# Designing a nanobody against a Eubacteriales sigma factor

The target is a sigma factor from Eubacteriales, possibly a single domain of it: MGYSQSALVEGIKNKDVLAYEYMINKYTKTIYCLAYNILCQSLNREDIEECVSDVFLDAWVKINDFDQEKGNFRTWLLILTKCKALIYKRKKVLQMLLLSKD

The starting nanobody is: EVQLVESGGGLVQPGGSLRLSCAASGRTSSTYAMGWYRQAPGKGRELVAGILARNDAAGYADSVKGRFTISRDNAKNTLYLQMNSLRPEDTAVYYCAFAVRLPYGGGFRVITYWGQGTLVTVSS

A model of the two together, with the target as the first chain:
Amino acid sequence: MGYSQSALVEGIKNKDVLAYEYMINKYTKTIYCLAYNILCQSLNREDIEECVSDVFLDAWVKINDFDQEKGNFRTWLLILTKCKALIYKRKKVLQMLLLSKD
Amino acid sequence: EVQLVESGGGLVQPGGSLRLSCAASGRTSSTYAMGWYRQAPGKGRELVAGILARNDAAGYADSVKGRFTISRDNAKNTLYLQMNSLRPEDTAVYYCAFAVRLPYGGGFRVITYWGQGTLVTVSS
């Protein structure tokens, strides 16, 4: 059985493990594809999967920032994904610059 | 492939305390989230508390906030529920749940494993 957007958001607000499981299973492929497109030249698969995991954590922490009346939950997750992936990319670039000074 | 065994249930007077344990075995290294649910006779299963494995962020049903505490010992693969100030309406079978990451084609999916439950009875 699927969740409506409102039921899913409410479950995430209540820290319902089943709502969290549904969110991850529904959106991981979409989020992974975006993160991969941003990170594939910089990071390996394991690091990209960690980025995806952080996106879902961000969704749990920031769920009260999501306005259901003005936005689509999938789009909100993609915004979180882009922001997180750019953070990961910036960290990798800095790490590489520090190593090259040796 | 994950096996969960709850323990610690029993009969307790109103106002009393119990500590539930959930021992996990099998492929638990990829667990994302864990939780406790309960089911009273004639009612549906409801969330009691959940915890994320990555940072131990926890959430609680409004009916148990301030009285129950979810925690875990990652080294022992054990999830706990400390239940204080118990009330007759807390009477239920309590189930632990682990949401576990599994490989799936070119990525992964999450499946929830459940224990068999432990009975908690709060009665005078």

All structures and binding changes here are computational predictions rather than measurements.

## The CDR1 and CDR3 loops

Do the binder substitutions Tyr32→Gly and Gly106→Pro compromise predicted binding? They don't; they strengthen it greatly. In CDR1, Gly32 gives up the tyrosine's contact with target Ile24, while in CDR3, Pro106 settles against the target's own Tyr32 and the neighboring Gly105 backbone hydrogen-bonds to target Arg45. Proline may stiffen the loop usefully, though either substitution could be responsible. This candidate becomes the parent sequence.

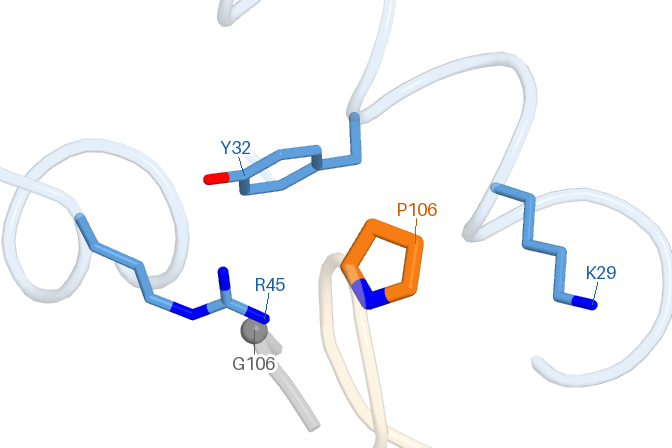
Gly106→Pro near target Lys29, Tyr32 and Arg45, with the old residue gray, the new orange and the target blue. In every panel, a dashed line is a polar contact in that particular model; the discussion ignores those that don't recur across predictions.

Would Gly105→Thr, Ile111→His and Thr112→Tyr help or hurt the modelled interaction? They hurt it badly. Thr105 loses the backbone bond to target Arg45, and His111 finds no steady partner. Tyr112 reaches target Met1 and Leu18 but gives up a hydrogen bond to Glu21. The binder shifts, perhaps to accommodate the larger ring.

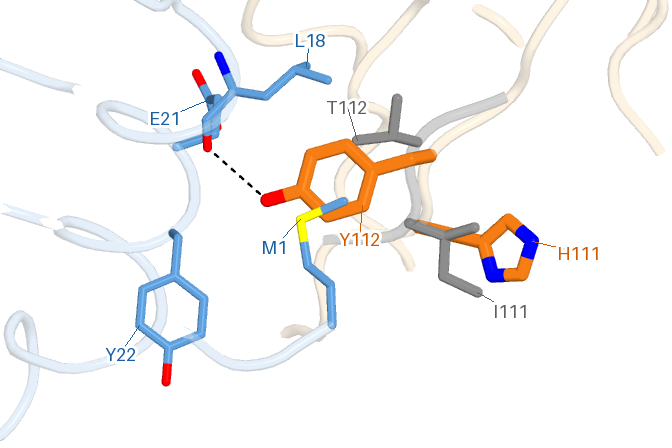
Thr112→Tyr and Ile111→His near target Met1, Leu18, Glu21 and Tyr22.

Is the effect of Gly32→Leu, Ala57→Asn and Ala99→Leu on predicted affinity enhancing, neutral or detrimental? Enhancing. Leu32 reaches target Trp60, and Leu99 spans target Val17, Tyr20 and Glu21, where alanine met only Tyr20. Position 57 still just grazes target Lys15. The added hydrophobic packing plausibly outweighs the loss of the contacts made by binder Gly105 and Pro106. All three substitutions join the parent sequence.

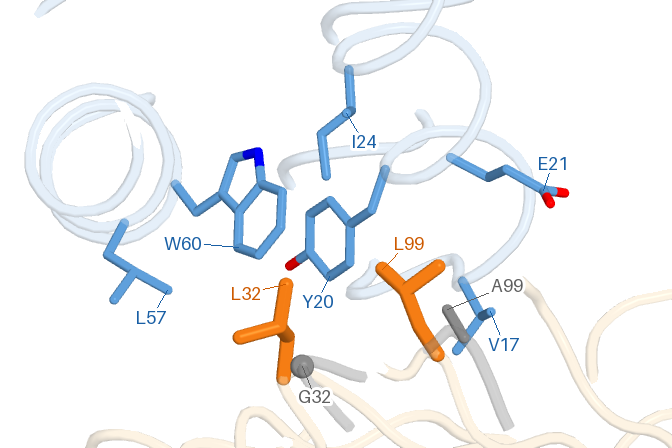
Ala99→Leu and Gly32→Leu with target Val17, Tyr20, Glu21 and Trp60.

## The edge of the interface

Is a candidate with Asp56→Gly and Leu102→Arg expected to out-bind the parent sequence? No, it falls far short. Neither position touches the target steadily before or after, and binder Pro106 and Val110 even gain contacts, so the interface offers no clear explanation.

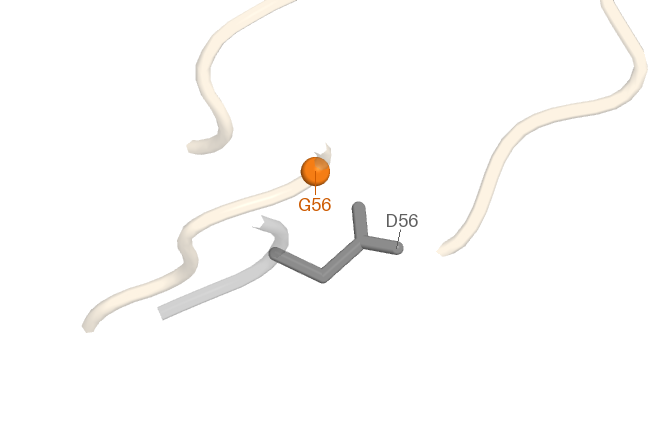
Asp56→Gly, with no target residue close enough to draw.

## Around target Tyr20 and Trp60

Do Leu32→Met and Gly107→Ser raise, lower or preserve predicted binding? They roughly preserve it. Met32 trades target Trp60 for Ile24 and Leu57, suggesting that a flexible hydrophobic chain can find other partners here. Ser107 loses glycine's backbone hydrogen bond to target Glu49. With no clear gain, the parent sequence stays.

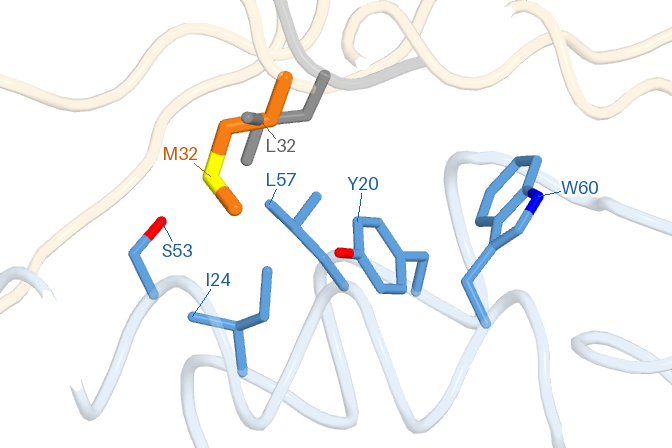
Leu32→Met among target Tyr20, Ile24, Leu57 and Trp60.

Would Leu32→Ile with Gly59→Arg be expected to mature affinity? No, predicted affinity erodes sharply. Ile32 rests on target Tyr20 instead of Trp60, and Arg59 presses against target Asn14 and Lys15, which glycine only brushed. Binder Ala33 and Leu52 both lose Tyr20, so either the branched isoleucine or the bulky arginine may disturb its neighbors.

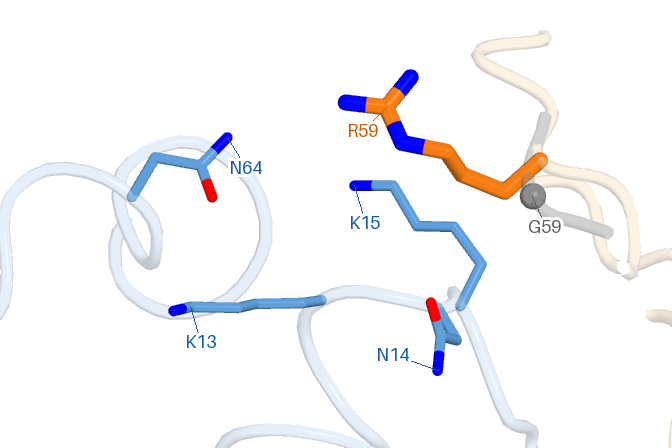
Gly59→Arg beside target Lys13, Asn14, Lys15 and Asn64.

Do Ala33→Met, Met34→Leu and Asn57→Asp compromise computed binding? Yes, severely. Met33 extends beyond target Tyr20 to Lys15, Asp16, Val17 and Trp60, Asp57 forms a salt bridge with Lys15, and position 34 still skims Val17. Yet binder Leu52 loses Tyr20. Methionine may crowd a space that suits alanine, a reminder that extra contacts need not mean a better fit.

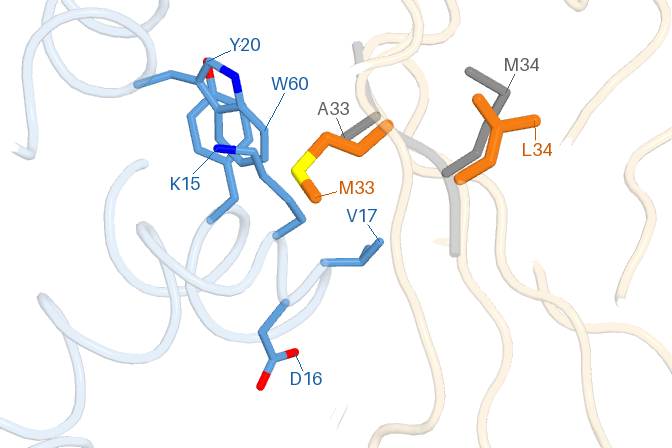
Ala33→Met and Met34→Leu with target Lys15, Asp16, Val17, Tyr20 and Trp60.

Would Ala33→Leu and Leu99→Arg help or hurt the predicted interaction? They hurt it greatly, and the binder adopts a different pose. Arg99 forms a salt bridge with target Glu21 and touches Ile24, but abandons Val17 and Tyr20. Leu33 only grazes target Tyr20 and Leu57. The charge pair may be poor compensation for the lost hydrophobic packing.

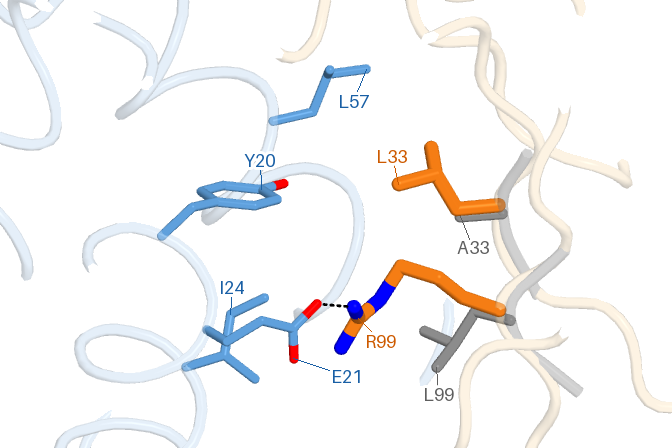
Leu99→Arg and Ala33→Leu near target Tyr20, Glu21, Ile24 and Leu57.

## The patch beneath binder position 108

Are Gly35→Leu, Ala58→Lys and Phe108→Asn together enhancing, neutral or detrimental for modelled affinity? Strongly detrimental, and no reliable binding pose emerges. In the parent sequence, Phe108 covers target Ile24, Val52, Ser53 and Phe56, a largely hydrophobic patch that asparagine probably suits poorly. Added bulk at binder position 35, beside target Val17, or a lysine near target Lys15 could also contribute.

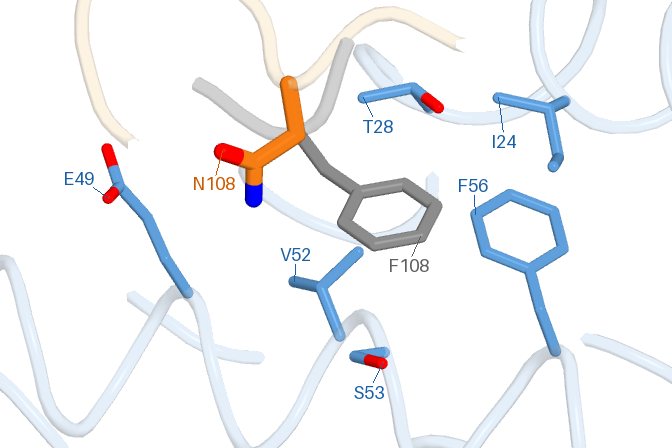
Phe108→Asn overlaid on the earlier pose, near target Ile24, Val52, Ser53 and Phe56.

Can a candidate with Asn57→Leu and Phe108→Ile out-bind the parent sequence in the predictions? No, it roughly ties and is not carried forward. Ile108 keeps target Ile24, Val52 and Ser53, exchanging Phe56 for Thr28 and Glu49, while the binder's new Leu57 leans on target Lys15. The patch appears to accept a hydrophobic side chain without an aromatic ring.

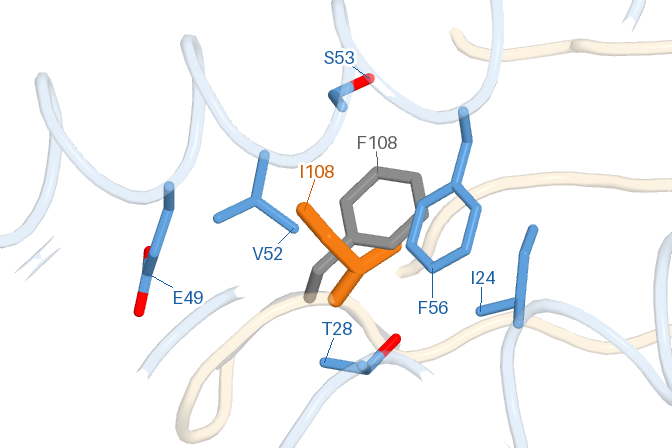
Phe108→Ile among target Ile24, Thr28, Glu49, Val52, Ser53 and Phe56.

Do Leu32→Gly, Gly105→Ala and Phe108→Arg raise, lower or preserve computed binding? They lower it. Gly32 loses target Trp60, Arg108 leaves the hydrophobic patch for target Glu49, and position 105 still has no steady partner. Giving up both hydrophobic contacts probably costs more than new hydrogen bonds from binder Asn57 and Val110 repay.

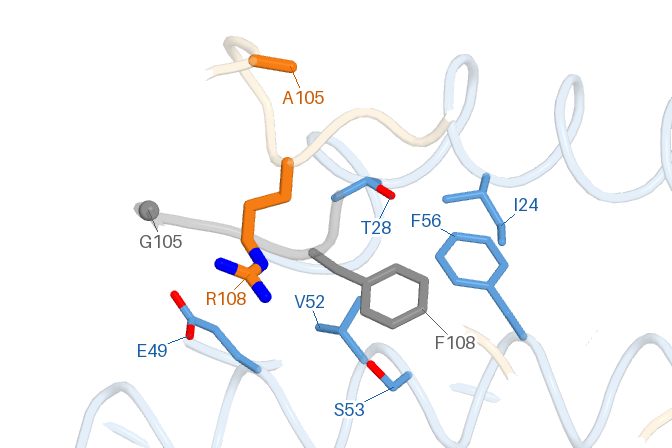
Phe108→Arg and Gly105→Ala with target Ile24, Glu49, Val52 and Phe56.

Would Leu99→Arg with Phe108→Asn count as affinity-maturing in the model? No, predicted affinity drops steeply, and the binder cannot be placed with confidence. Leu99 covers target Val17 and Tyr20 in the parent sequence, and Phe108 covers the patch around Val52. Making both polar plausibly removes much of the hydrophobic center of the interface.

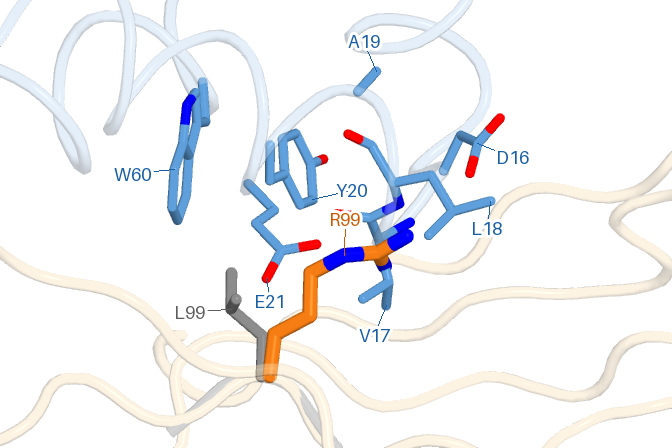
Leu99→Arg overlaid on the earlier pose, near target Val17, Tyr20 and Glu21.

## The CDR2 loop

Do Leu52→Asn, Asp56→Gly and Pro106→Phe compromise predicted binding? Yes, it weakens, and the pose changes. Where Leu52 lies against target Lys15, Tyr20 and Trp60, Asn52 hydrogen-bonds to target Asp54 and the Glu50 backbone. Phe106 only brushes target Tyr32, and position 56 stays unengaged. Losing leucine's packing or proline's rigidity could explain the decline.

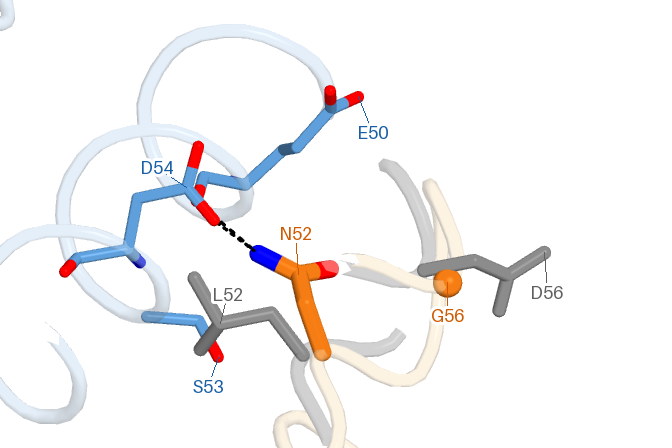
Leu52→Asn and Asp56→Gly with target Glu50, Ser53 and Asp54.

Would Asp56→Gly and Ala58→Thr help or hurt the modelled interaction? Neither, really, so the parent sequence stands. Gly56 has no steady contact, and Thr58 skims target Lys15 just as alanine does. Since Gly56 is tolerated here, Leu102→Arg becomes the likelier cause of the drop in their earlier pairing.

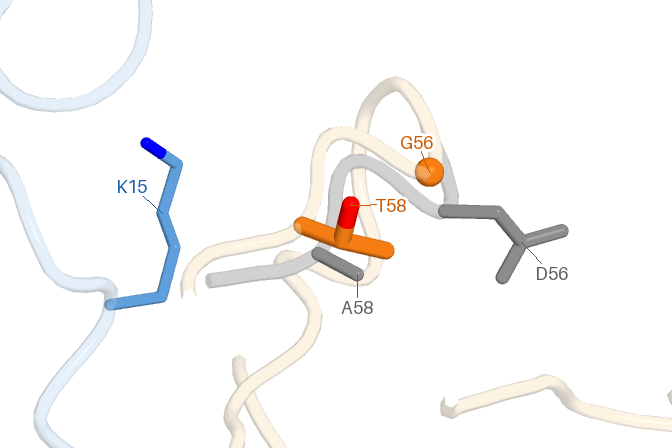
Ala58→Thr and Asp56→Gly with target Lys15.

## Along the target helix from Val17 to Ile24

Are Gly107→Asn and Val110→Tyr enhancing, neutral or detrimental for predicted affinity? Highly detrimental. Asn107 rests against target Glu49 without glycine's backbone hydrogen bond. Tyr110 keeps valine's contact with target Ile24, but binder Phe108 slips off Ile24 and Ser53 toward target Thr28 and Tyr32. Its enlarged neighbors may be pushing it out of place.

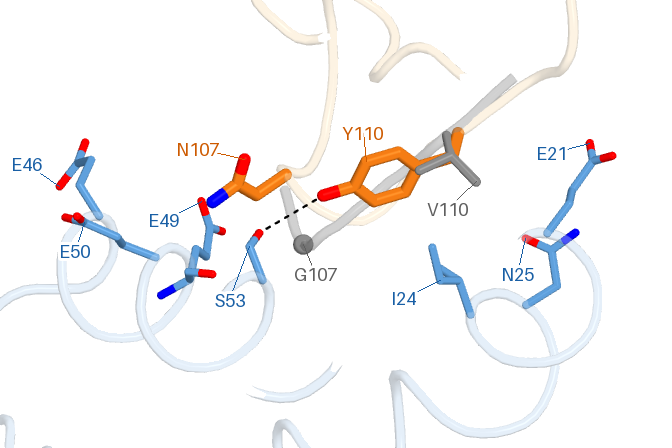
Val110→Tyr and Gly107→Asn near target Ile24, Asn25, Glu49 and Ser53.

Is a candidate with Gly35→Glu, Ile51→Ala and Leu99→Ile predicted to out-bind the parent sequence? No, it falls far behind, with no dependable pose from which to read contacts. Glu35 might bury a charge beside target Val17, Ala51 might loosen the nanobody's fold near target Lys15, and Ile99 might fit Tyr20 less well than leucine does. These possibilities cannot be separated.

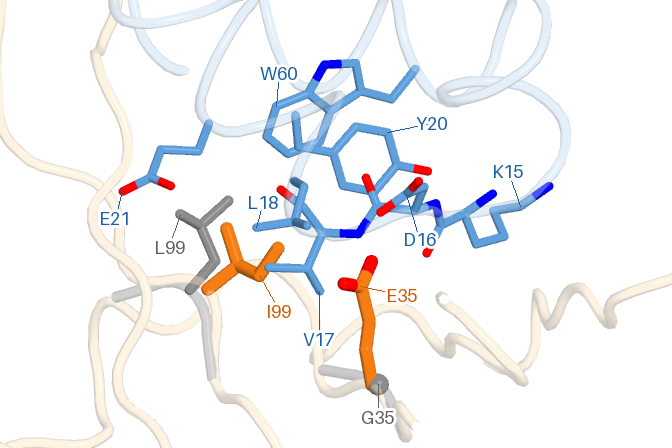
Leu99→Ile and Gly35→Glu overlaid on the earlier pose, near target Val17, Tyr20 and Glu21.

## The whole interface

The best design carries Tyr32→Leu, Ala57→Asn, Ala99→Leu and Gly106→Pro. Its predicted binding is far better than the starting nanobody's, with moderate confidence in the modelled interface.

Its sequence is: EVQLVESGGGLVQPGGSLRLSCAASGRTSSTLAMGWYRQAPGKGRELVAGILARNDNAGYADSVKGRFTISRDNAKNTLYLQMNSLRPEDTAVYYCAFLVRLPYGPGFRVITYWGQGTLVTVSS

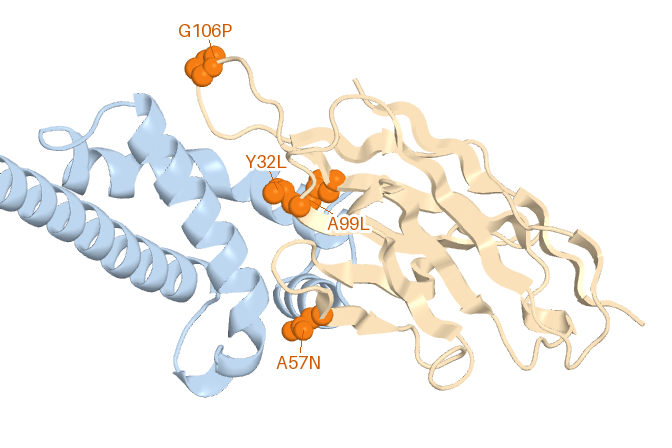
The final complex, with the target pale blue, the binder pale orange and side chains that differ from the start as orange spheres.

The predictions favor hydrophobic side chains fitted to the target's helices. These are binder Leu99 over target Val17 and Tyr20, Leu52 against Tyr20 and Trp60, leucine or methionine at binder position 32, and phenylalanine or isoleucine at 108 over target Ile24 and Val52. Proline at 106 may help shape CDR3. Because the substitutions come in groups, each individual preference is an inference.

Polar contacts surround this center in the best design: binder Tyr37 bonds to target Asp16, Arg54 to Asp58, Thr112 to Glu21, and the Gly107 backbone to Glu49. Binder framework residues Leu47 and Trp114 add packing, though neither is varied.

The predictions also favor keeping binder positions 33 and 35 small, and avoiding large rings at 110 and 112 and polar or charged side chains at 52, 99 and 108. On this target, candidates that gain a salt bridge or hydrogen bond while losing the packing around Tyr20 repeatedly fare worse.